# Editing a minibinder against the phage protein Cox

The target was the regulatory phage protein Cox, from Enterobacteriaceae.

Target sequence: MDKNELEGFIQVGAYPLDAVPYTKFAEMIGRKEQAVRTMIDSQKLPVINWTKPGTPATRASDNWIYLPAFNLGMRKAFFEQPKEYRDAWLLWLGL

Starting binder: MSDEEAVRELMNFLIAFLFELATGGSESSSEESRKEFDRTFESRFSKMSEEAKEMFRRALREFLFPDQ

Folding the sequences together gives this model.
């Protein structure tokens, strides 16, 4: 088993590897790149843009997803589920 | 499929479901959606090796409780 393939989850919340290009993000969540671009355009995702000041941020490689903020949103979504459901689900998993 | 890939795919499946809950403006949080997710998730988790299951538990614990 290669631990390097799991470092994406382990590295979440660790600076400076806290952001990924949106194309990698799409792969990580199992979505099409265009769906993620649409979400970025709709300001539904926490985006960091690496373009220099005064340069248009129109290139796809310029949009990175800030994983700590995304993960906080996902954690919030989980804990907003009914307590009975989420507690039972965790118990079933052995957590 | 390797254990790492199985863990990553199942984690991605979970994250995708959470993303739908966080951003869904439809019936994506309905009982039907939850039952479909549960059925698929439980089937895939149950088929994983015991090592992969433990790897998934570790990753999910860190994700849900990062300062624990």
């Amino acid at each position: 088993m290669d631990k390097n393939e799991l470092e994406g989850f382990i590295q979440v919340g660790a600076y400076p590897l806290d952001a990924v290009p949106y194309t990698k993000f799409a792969e990580m969540i199992g979505r099409k790149e265009q769906a993620v671009r649409t979400m970025i355009d709709s300001q539904k995702l926490p985006v960091i843009n690496w373009t220099k000041p005064g340069t248009p941020a129109t290139r796809a490689s310029d949009n990175w997803i800030y994983l700590p903020a995304f993960n906080l949103g996902m954690r919030k979504a989980f804990f907003e589920q009914p307590k009975e459901y989420r507690d039972a689900w965790l118990l079933w998993l052995g957590l | 499929m390797s254990d790492e890939e199985a863990v990553r795919e199942l984690m991605n499946f979970l994250i995708a479901f959470l993303f739908e809950l966080a951003t869904g403006g439809s019936e994506s949080s309905s009982e039907e959606s939850r039952k479909e997710f549960d059925r698929t998730f439980e089937s895939r988790f149950s088929k994983m090796s015991e090592e992969a299951k433990e790897m998934f538990r570790r990753a999910l614990r860190e994700f849900l409780f990062p300062d624990q």

All structures and outcomes here were predicted by a model rather than measured, and real binding may differ.

## The target's C-terminal tail

Round 1 made the edit R57M in binder helix 3, where the arginine lay against target L93 and L95 and hydrogen-bonded to the L93 backbone. The variant came out behind in the prediction, so the starting design remained the baseline. Methionine still touched both leucines, and binder F41 and R61 gained contacts with target W92 and L95, respectively. It could not donate the hydrogen bond, however, and the extra packing probably failed to cover that loss.

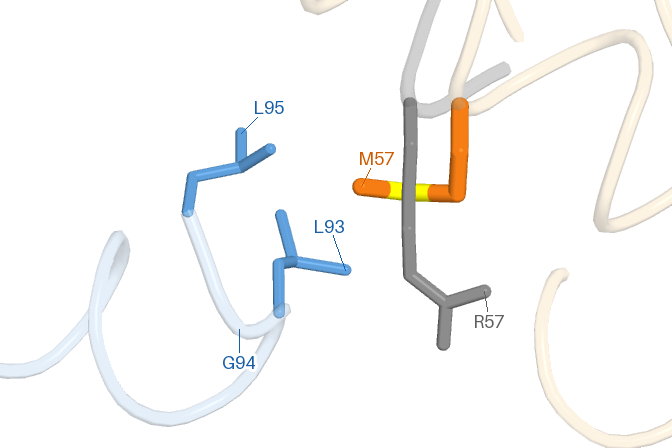
R57M beside target L93, G94 and L95, with the old side chain gray, the new one orange and target residues blue. These views use one predicted model apiece and draw its polar contacts as dashes; some don't hold up in repeat predictions, and the text doesn't count them.

## Along binder helix 1

Round 2 tried F19L. The binder's phenylalanine sat in a hydrophobic patch formed by target I29, M39, L45, F70 and M74. The calculation favored the edit, and F19L became part of the baseline. Leucine reached only M39 and M74, and the salt bridge from binder E20 to target R31 disappeared, so the contacts alone did not explain the gain. Perhaps the smaller side chain fitted the patch more comfortably than a rigid ring.

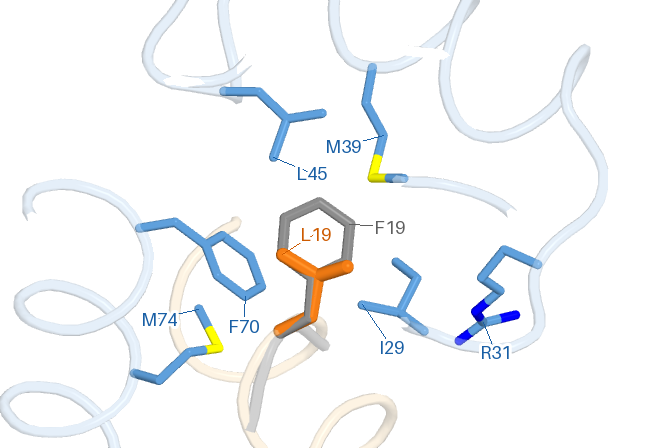
F19L among target I29, R31, M39, L45, F70 and M74.

In round 3, E4R reversed a charge near the binder's N-terminus, where the glutamate had no consistent partner on the target. The model rated binding about equally likely, and the edit was dropped. Arginine hydrogen-bonded to the backbone of target E5 and leaned on E7. A positive charge suited this acidic stretch, but such peripheral contacts may have been too exposed to water to count.

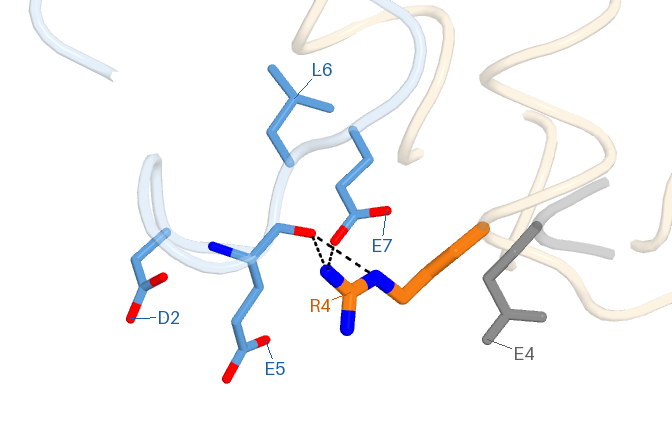
E4R with target D2, E5, L6 and E7.

Round 4 introduced A16Q at a binder alanine that only grazed target R31. It came out level with the baseline and was not kept. Glutamine rested against R31 and hydrogen-bonded to the backbone of target I29. Those gains may have just paid for holding a long, flexible side chain still.

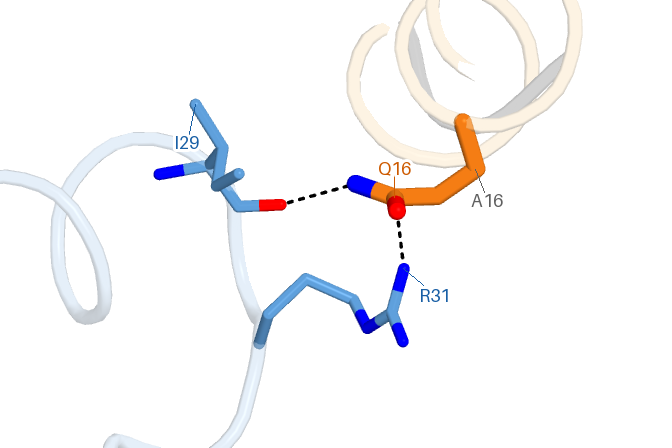
A16Q next to target I29 and R31.

Binder N12, which lay against target I29, was replaced in round 5 by the edit N12L. Expected binding hardly moved, so asparagine stayed. Leucine kept the I29 contact, while binder M11, I15 and F63 all picked up target F9. Extra hydrophobic contact here apparently offered little advantage.

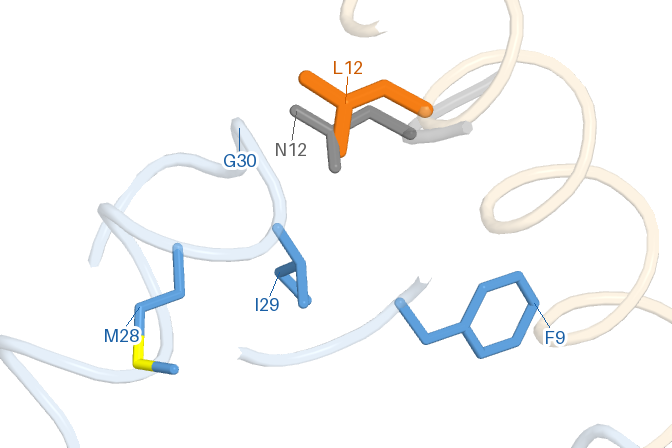
N12L with target F9, M28, I29 and G30.

Round 6 returned to the binder alanine that brushed target R31, this time with A16N. The variant was expected to be a stronger binder, and the baseline became F19L/A16N. Like glutamine, asparagine lay against R31 and hydrogen-bonded to the backbone of target I29, but it also hydrogen-bonded to R31 itself. Elsewhere, binder F63 settled against target R75. Since both side chains end in an amide, the likely difference was length: one methylene shorter, asparagine could engage both partners with less flexibility to give up.

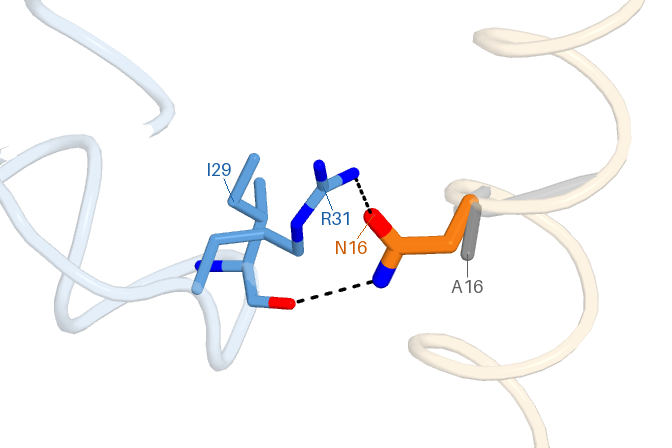
A16N next to target I29 and R31.

## Around the rim of the interface

Round 7 made K35R in binder helix 2, at a lysine with no lasting target contact. The calculation had no preference, and the baseline stood. Arginine found no partner either, as might be expected for a swap that preserved the charge away from the target.

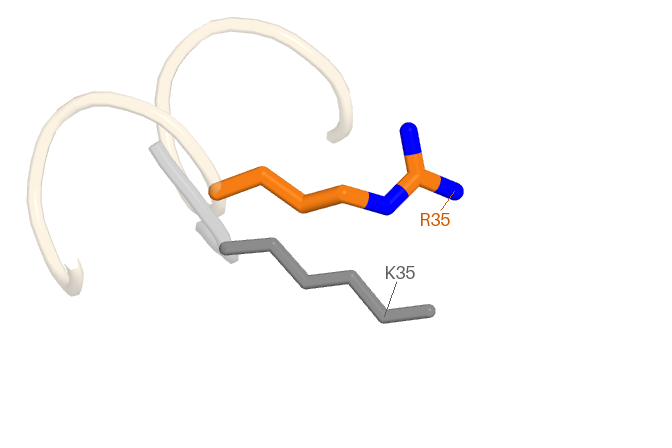
K35R, with no target residue near enough to draw.

In round 8, R58K altered a helix 3 arginine that sat close to the like charge of target K3. The two designs were roughly tied in the prediction, so arginine was retained. Lysine made no persistent target contact, and binder F63 gained one with target F9. Any repulsion relieved was probably weak, as it often is between charges surrounded by water.

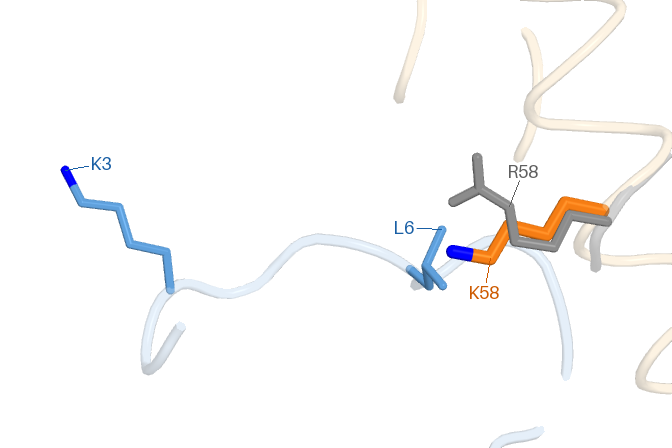
R58K near target K3 and L6.

Round 9, F17Y, added a hydroxyl to a helix 1 ring that had no regular contact with the target. It was expected neither to help nor to hurt and was set aside. Tyrosine just reached target Q81, while binder R34 lost its hydrogen bond to that residue. Binder F41 and M55 gained packing with target W92 and L6, respectively, and these shifts may have cancelled out.

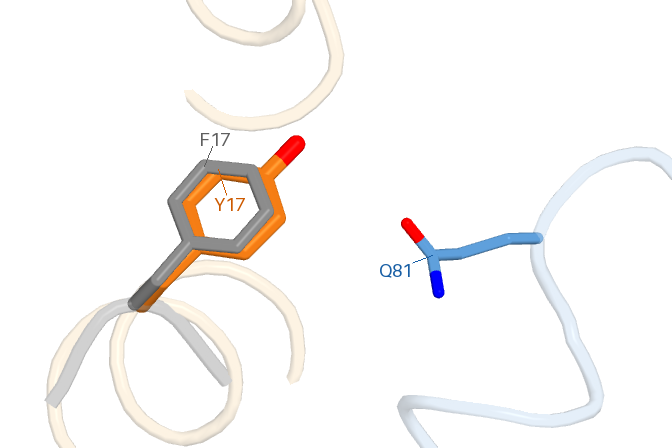
F17Y beside target Q81.

Round 10 brought S46L to helix 2, where the serine skimmed target W92. By the model, the variant was about as likely to bind as the baseline, which stayed in place. Leucine lay against the tryptophan, and binder N12 hydrogen-bonded to the backbone of target M28. However, binder R34 lost its bond to target Q81 and binder R57 its packing against target L93, possibly offsetting a sensible hydrophobic pairing.

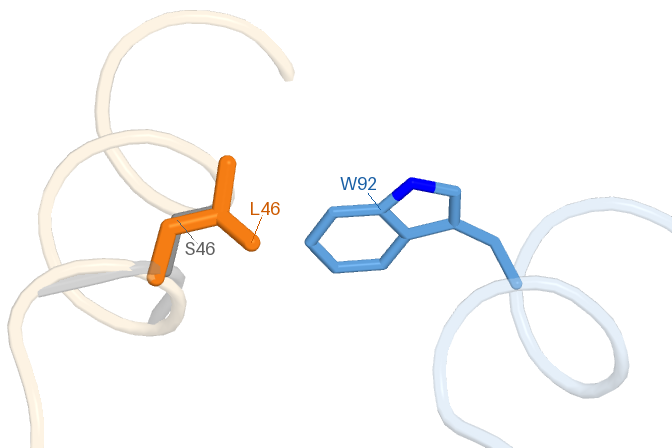
S46L beside target W92.

## Binder helix 3 and the adjoining loop

In round 11, E62A cut back a binder glutamate that both touched and hydrogen-bonded to target Q11. Predicted binding was essentially unchanged, and the edit was not adopted. Alanine lost both interactions, suggesting that this hydrogen bond was worth little more than those the two residues could make with water.

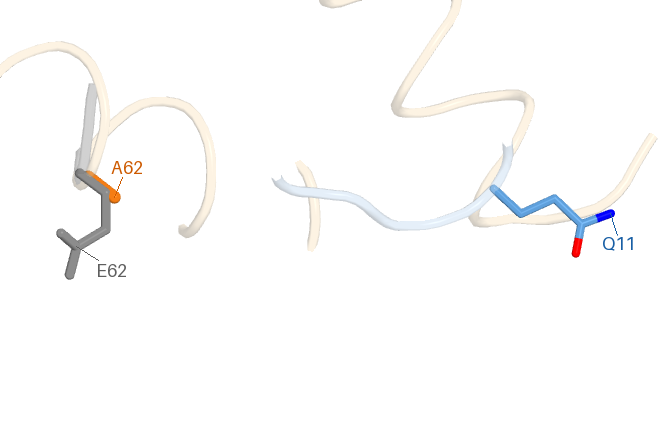
E62A with target Q11.

Round 12 tested M55I at a binder methionine in glancing contact with target L6. It came out neither ahead nor behind, and methionine remained. The shorter, branched isoleucine had no stable hold on the target, and the bond from binder R34 to target Q81 vanished. Neither interaction seemed to bear much load.

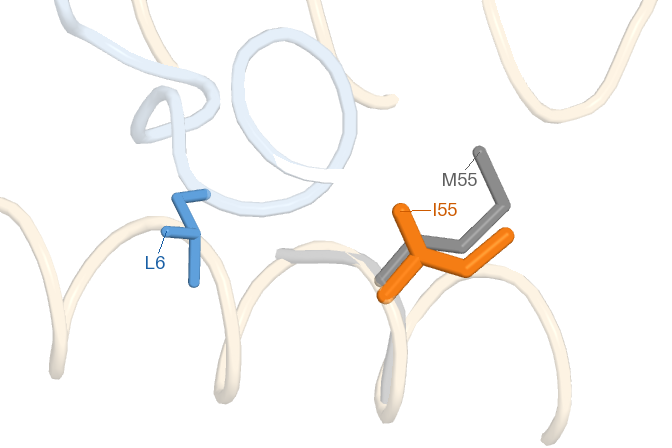
M55I near target L6.

Round 13 replaced the same methionine, at the edge of target L6, through M55F. The calculation again showed no real preference, leaving the baseline intact. The ring packed against target M1 and L6, while binder R34 again let go of target Q81. With less contact and more contact faring alike, position 55 probably contributed little.

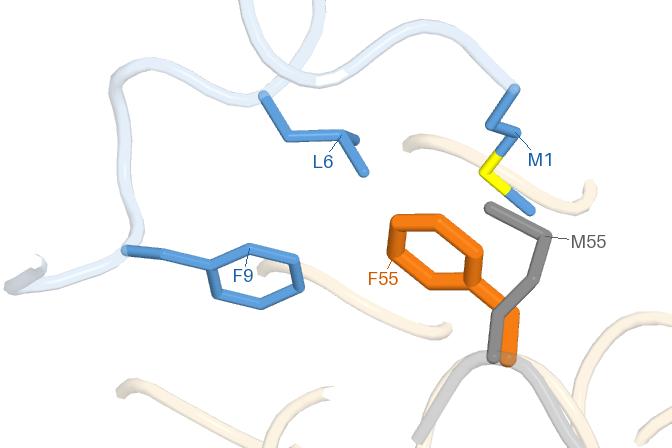
M55F with target M1, L6 and F9.

Round 14 made P66Y in the binder's C-terminal loop, where proline rested on target R75. The variant was expected to bind about as well and was not carried forward. Tyrosine kept that contact, binder F41 gained target W92, and binder F56 gained target L93. The larger ring found no new partner of its own, which may be why it added nothing.

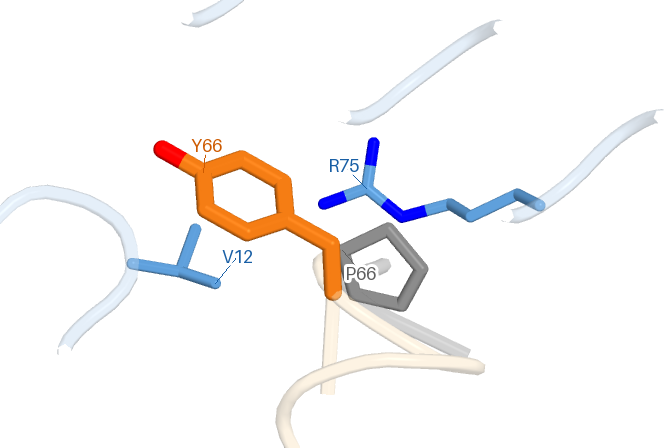
P66Y with target V12 and R75.

## Helix positions outside the contact surface

In round 15, E9A removed a charge from binder helix 1, at a site with no sustained target contact. The prediction stayed level, and glutamate was kept. Alanine was equally unengaged. Binder N12 gained a hydrogen bond to the backbone of target M28 as binder R34 lost its bond to target Q81, perhaps an even trade.

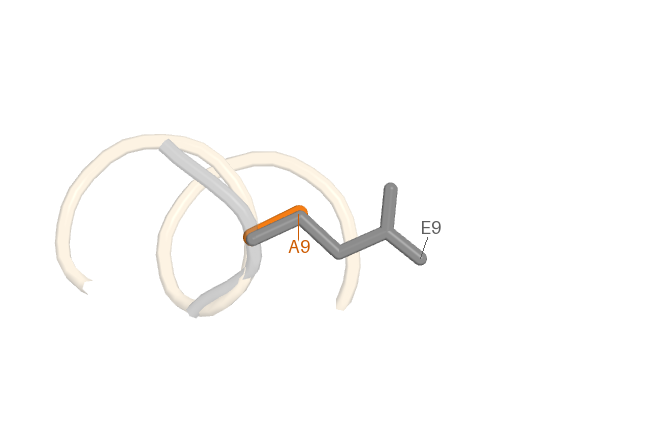
E9A, with no target residue within drawing range.

Round 16 tried S33N at a helix 2 serine that did not reliably meet the target. The edit was neither favored nor disfavored by the calculation, so the baseline held. Asparagine also stayed clear of the target, which probably explained the tie, although binder R8 picked up a contact with target F9.

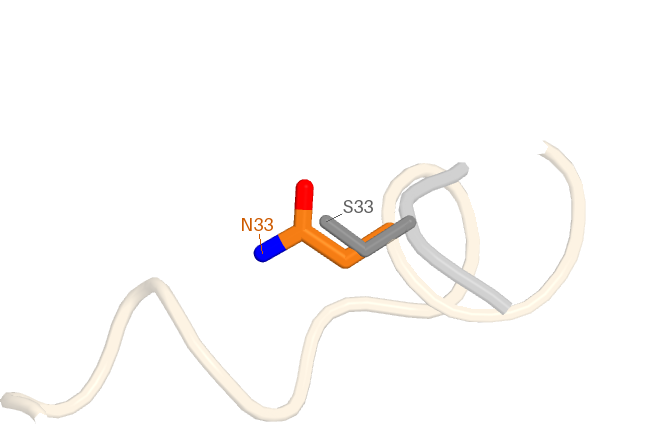
S33N, with no target residue close enough to show.

## The whole interface

The best design was F19L/A16N, which came out far ahead of the starting binder in the prediction and had a confidently modelled interface.

Final binder: MSDEEAVRELMNFLINFLLELATGGSESSSEESRKEFDRTFESRFSKMSEEAKEMFRRALREFLFPDQ

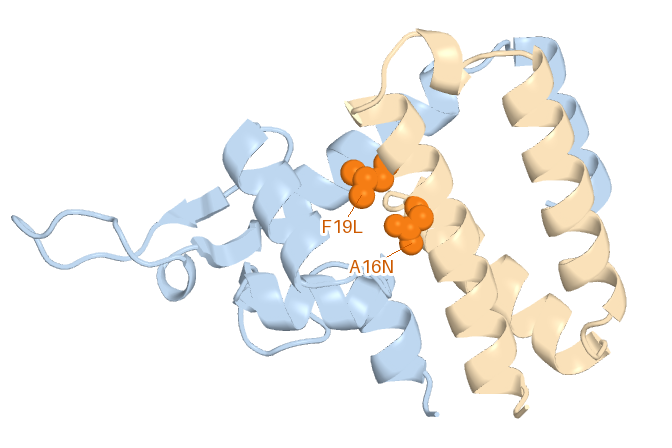
The final complex, with the target pale blue, the binder pale orange and the side chains changed by F19L/A16N as orange spheres.

The predictions favored a broad hydrophobic face with a few well-placed polar groups. On binder helix 1, I15, L18 and L19 covered the target patch of M39, F70, M74, A77 and F78. Binder L14, F37, F41, F45 and L60 gathered around target W89, W92, L93 and L95, while binder F63, L64 and F65 met the target helix between N71 and F79. Apart from position 19, these residues were never edited, so their importance was inferred from contacts alone.

The direct evidence came from three binder positions. The model preferred leucine to the bulkier phenylalanine at 19. At 16 it preferred asparagine, a short amide that bonded to both target R31 and the I29 backbone, whereas glutamine did no better than alanine. At 57 it preferred arginine, which bonded to the backbone of target L93, over methionine.

The calculations thus argued against phenylalanine at 19 and against trading the hydrogen bond at 57 for packing alone. They also gave little reason to chase contacts at the rim, where added bulk and altered charges left expected binding about where it was.